Redesigning a nanobody against an Enterococcus bacteriocin

The target was a bacteriocin from Enterococcus, or possibly one domain of it: MVQAEVHADTVTDSKNEIRITEQMPRSGGVILDDSGKVIGTTDPSLITDVPLESRGSVHIHRGHWTYGTHSWPVMPIGQKRAWSNFNHYDKFHYATAVVGGRRYTAYADRNMYAYATVVGDSKHTGLAYYGWW

The starting design was a nanobody: QVQLQESGGGLVQPGGSLRLSCAASGFTINDYLMNWVRQAPGEGREWVSSIIPNTPNTYYADSVKGRFTIARDNVKNTLYLLMDSLKSDDTAVYYCARFDQDEDFGRLRASSWGQGTQVTVSS

All structures were computed, and each effect was inferred by comparing modelled interfaces, not by measurement. Residues are numbered sequentially along each chain, without an antibody numbering scheme.

The nanobody engaged the target through its framework and all three CDR loops. Framework residues V37, W47 and S50 together covered target M24, F92 and W133, while D62 and K65 formed salt bridges with target R110 and D109, respectively. L33 in CDR1 lay against target Y107 and W133. In CDR2, I52 met target Y107, and Y59 met target F92, A108 and D109.

In CDR3, F99 rested on target P25, and Q101 hydrogen-bonded to target T96, R103 and T105. F105 contacted target I31 and Y129. L108 nestled among target Y94, Y107 and W133, with a backbone hydrogen bond to Y94. This nanobody served as the first working design.

1. Predicted affinity (G106W/L108W): a large decline from the working design. In CDR3, G106 had only grazed target Y94 and Y129, while L108 had sat among aromatic rings. The variant could not be placed reliably. The tryptophans may have been too bulky, though neither was tested alone.

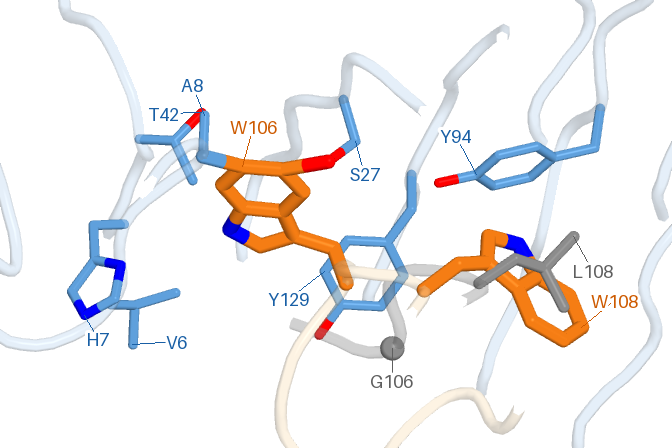
G106W/L108W is shown with old side chains in gray, new ones in orange, and target residues, including S27, Y94 and Y129, in blue. The close-ups each come from a single predicted structure, whose polar contacts are dashed; the discussion ignores those that don't recur across predictions.

2. After I52D/R107S, the predicted affinity was far lower. Binder I52 had leaned on target Y107, and R107 in CDR3 had brushed target S27 and Y94. No dependable pose emerged. Putting a charge against an aromatic ring was plausibly costly, but the serine could also have contributed.

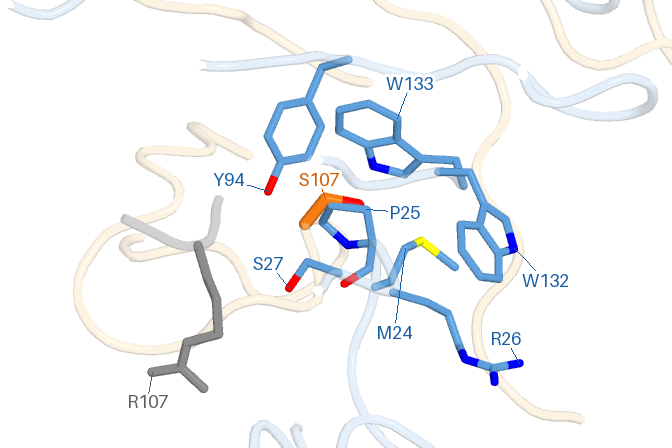
R107S is shown near target S27, Y94 and W133, with the variant laid onto the earlier pose.

3. According to the structural model, Q101P/R107P greatly decreased binding. The binding arrangement became uncertain. Proline cannot reproduce the side-chain hydrogen bonding of Q101, which had engaged target T96, R103 and T105, and either proline may also have distorted CDR3.

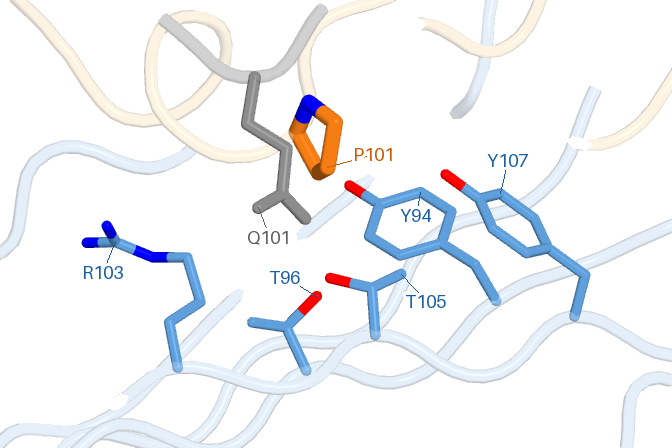
Q101P is shown beside target T96, R103 and T105.

4. Predicted affinity (R107Y/L108F): a decline from the working design. The new tyrosine, like the arginine before it, only skimmed the target. Binder F108 kept the leucine's aromatic neighbours and added target T105, but the pose moved and the backbone hydrogen bond to target Y94 disappeared. That loss may have outweighed the added packing.

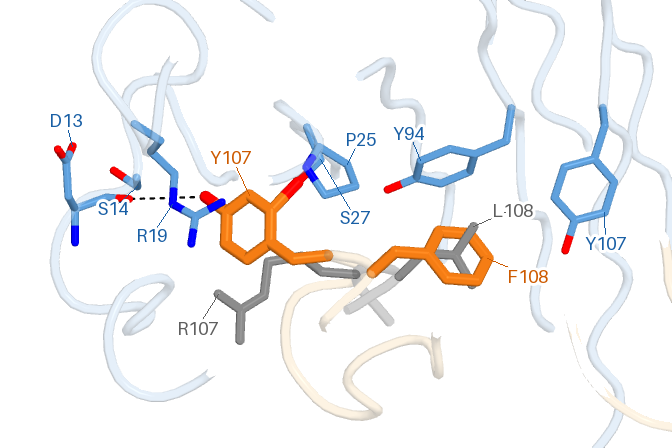
R107Y/L108F is shown with target R19, S27, Y94 and Y107.

5. After Y59D/F105V, the expected affinity was much lower. Binder Y59 had covered target F92, A108 and D109, and F105 had met target I31 and Y129. The model found no convincing placement. Aspartate at position 59 removed a broad ring and may have repelled target D109, although its effect could not be separated from the valine's.

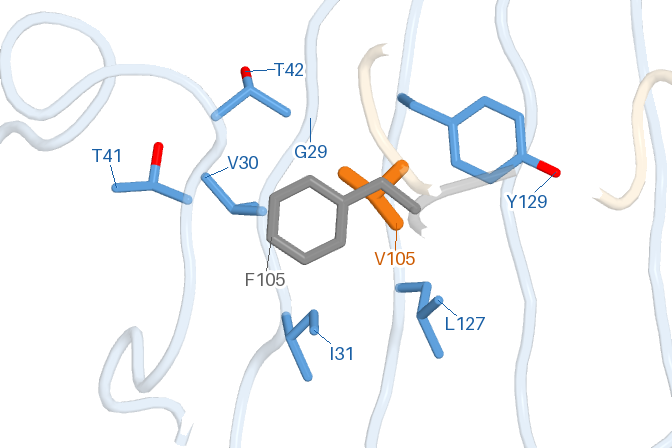
F105V is shown near target I31, T42 and Y129.

6. According to the structural model, E103D/F105N increased binding. Binder position 103 in CDR3 had no persistent target contact before or after. N105 kept the contact with target Y129 and gave up I31 as the pose adjusted. A smaller, polar residue may have let the loop settle more favorably. This variant became the working design.

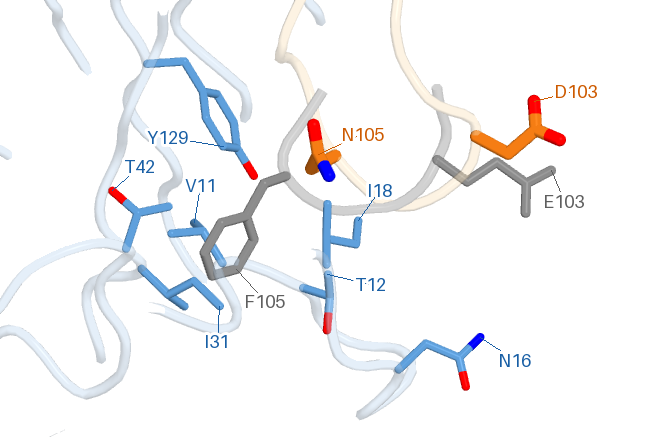
E103D/F105N is shown with target I31, T42 and Y129.

7. Predicted affinity (G106I/R107L): a steep decline from the working design. Binder R107 had by now settled against target S27 and Y129, and G106 lay just within reach of target Y94, T96, R103 and Y129. The variant had no trustworthy pose. Branched side chains at these neighbouring positions may have hindered the loop's turn.

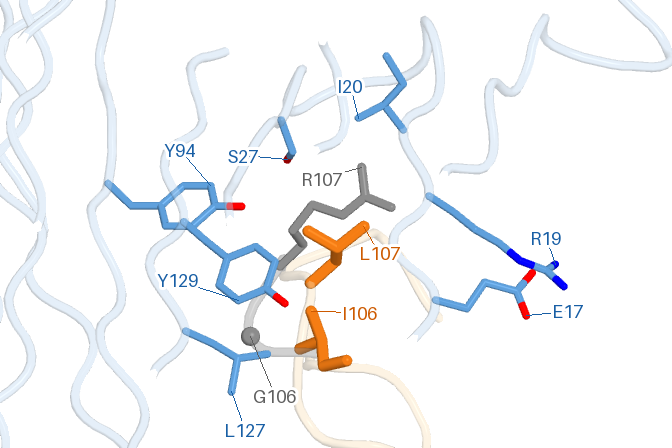
G106I/R107L is shown near target S27, Y94 and Y129.

8. After G106Y/R107G, the predicted affinity was about the same. In an altered pose, binder Y106 made a backbone hydrogen bond to target S27 and spread over G29, V30, T41, T42, L127 and Y129. Binder D103 gained a salt bridge to target R103 and a hydrogen bond to Y129. However, G107 kept only glancing contacts, N105 left target Y129, and L108 left target Y107. Gains and losses apparently cancelled, and the substitutions were not kept.

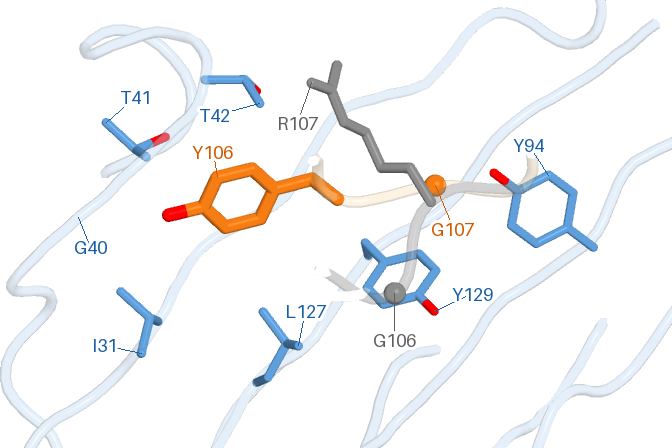
G106Y/R107G is shown near target T41, T42, L127 and Y129, with the old binder laid onto the new pose.

9. According to the structural model, N105F sharply decreased binding. Where asparagine had met only target Y129, the restored phenylalanine also reached G29, I31, G40, T41 and T42, and the pose changed. This single substitution showed that asparagine was preferred, at least alongside binder D103. The contacts alone did not explain why.

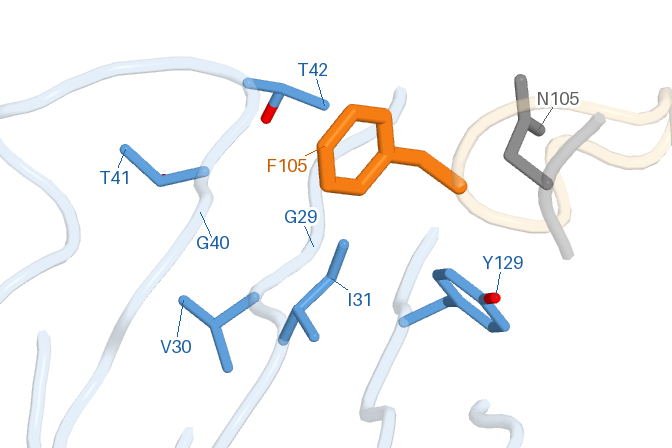
N105F is shown near target G29, I31, T42 and Y129, with the old binder laid onto the new pose.

10. Predicted affinity (I52A/N105F): a large decline from the working design. Binder A52 still touched target Y107, now joined by binder P53, and F105 added a backbone hydrogen bond to target Y129. But the nanobody moved, separating V37 from target M24 and K65 from target D109. Since N105F was very damaging alone, the alanine's effect remained unclear.

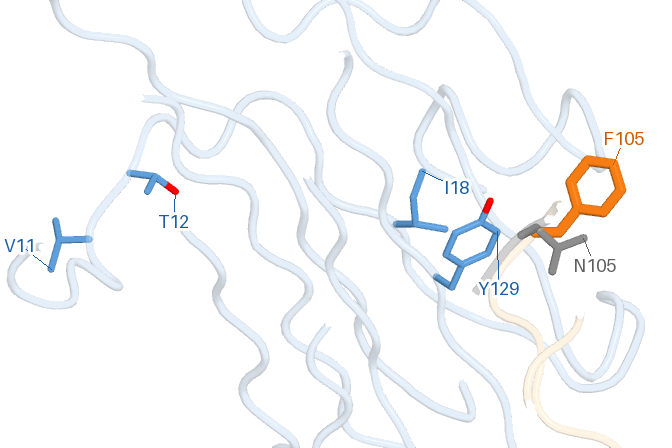
N105F is shown with target V11, T12, I18 and Y129.

11. After L33R, the computed affinity was far lower. The CDR1 leucine had fitted against target Y107 and W133, and with arginine the model could not settle on a pose. This aromatic patch probably suited a compact hydrophobic side chain better than a long, charged one.

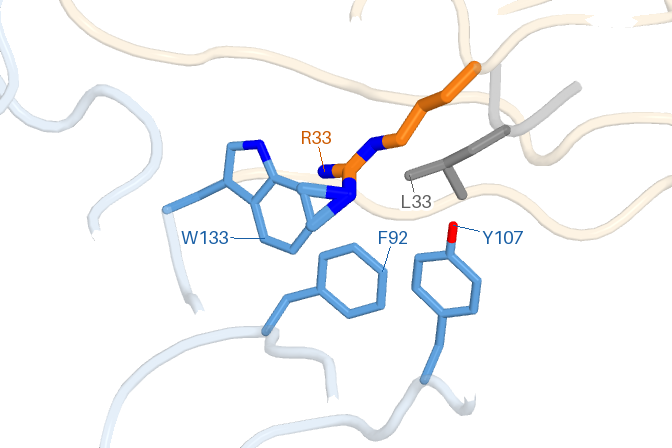
L33R is shown beside target F92, Y107 and W133.

12. According to the structural model, N57S/N105F greatly decreased binding. Neither residue at CDR2 position 57 contacted the target consistently. Binder position 105 traded target Y129 for T42 in a displaced pose. The phenylalanine was the likelier cause, given its effect alone.

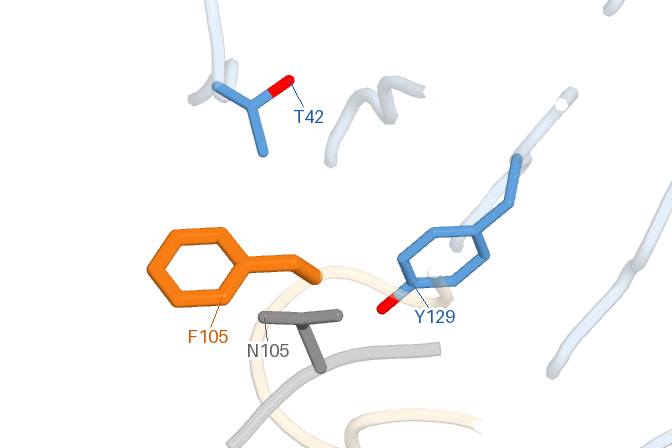
N105F is shown near target T42 and Y129, with the old binder laid onto the new pose.

13. Predicted affinity (N105Y/R107H): a steep decline from the working design. Binder N105 and R107 had both pressed against target Y129. Y105 offered it a backbone hydrogen bond instead, and H107 retained only target S27. The loss of packing around Y129 may have contributed.

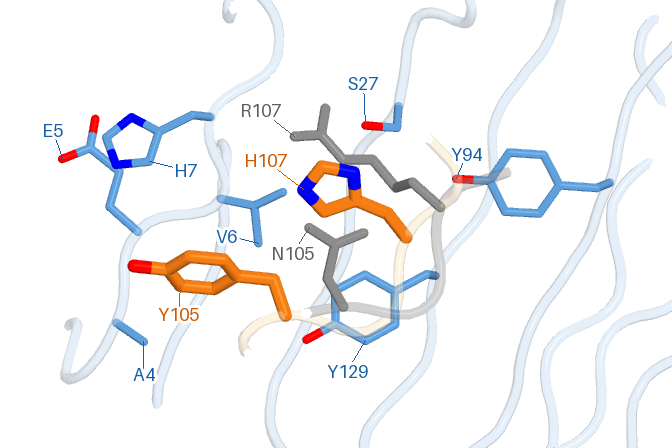
N105Y/R107H is shown with target S27, Y94 and Y129.

14. After I52D/D102M, the predicted affinity was lower. In CDR3, D102 had hardly reached target R103, whereas M102 lay against target T96 and Y129. As the pose changed, binder N105 and G106 gained backbone hydrogen bonds to target S27 and Y94, respectively. However, D52 nearly lost target Y107, while L33, V37 and K65 parted from target W133, M24 and D109, respectively. The gains in CDR3 seemingly did not repay those losses.

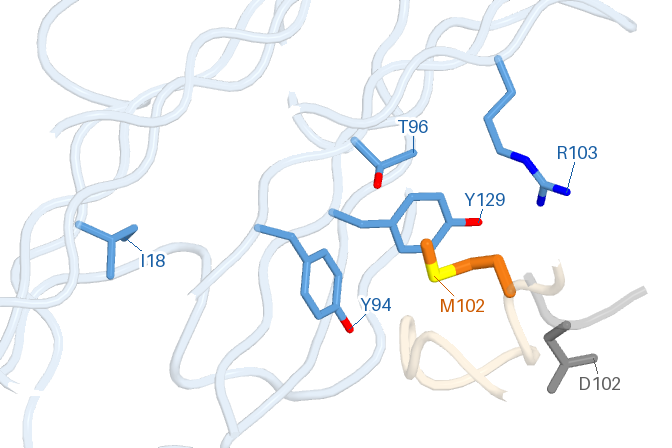
D102M is shown near target T96, R103 and Y129.

15. According to the structural model, N35S increased binding. In CDR1, N35 had made only faint contact with target W133, and serine made no lasting contact, so the contacts did not explain the gain. The smaller side chain may have given its neighbours room to settle. The substitution was carried forward.

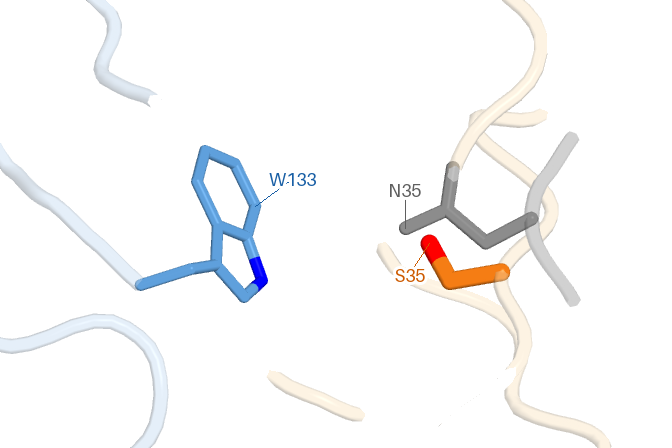
N35S is shown beside target W133.

The best design overall was N35S/E103D/F105N, which had a confidently modelled interface and was predicted to bind far better than the start. Its sequence was: QVQLQESGGGLVQPGGSLRLSCAASGFTINDYLMSWVRQAPGEGREWVSSIIPNTPNTYYADSVKGRFTIARDNVKNTLYLLMDSLKSDDTAVYYCARFDQDDDNGRLRASSWGQGTQVTVSS

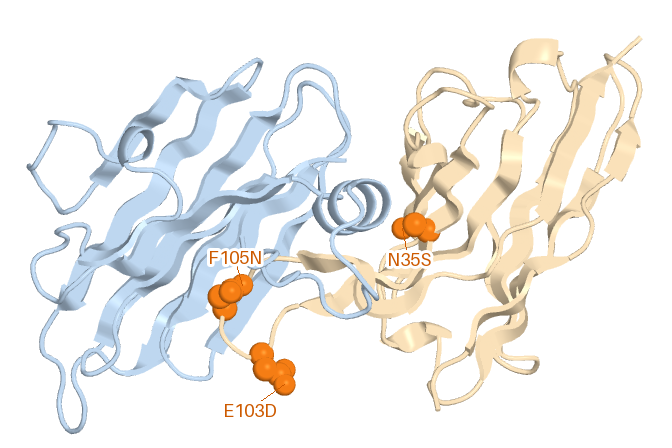
The final complex is shown with the target in pale blue, the binder in pale orange, and the side chains of N35S/E103D/F105N as orange spheres.

Against this target, the predictions favored hydrophobic and aromatic cover for target M24, P25, F92, Y94, Y107 and W133, supplied mainly by binder L33, V37, W47, I52, Y59, F99 and L108. Polar contacts completed the interface: the hydrogen bonds of Q101, the backbone bond between L108 and target Y94, and the salt bridges from D62 and K65 to target R110 and D109. Of these binder positions, only 33 was varied alone, so support for the rest came from paired substitutions or the modelled structure.

Near target Y129, the predictions favored a small, polar asparagine at binder position 105, with arginine at 107. Glycine at 106 was retained, although tyrosine was tolerated when glycine moved to 107. Serine was preferred at binder position 35, while the contribution of D103 remained unresolved.

The predictions disfavored arginine at binder position 33 and phenylalanine at 105. Paired substitutions also cautioned against aspartate at 52 or 59, tyrosine at 105, prolines in CDR3, and large rings at 108. New CDR3 contacts generally brought no predicted benefit when established contacts elsewhere were lost.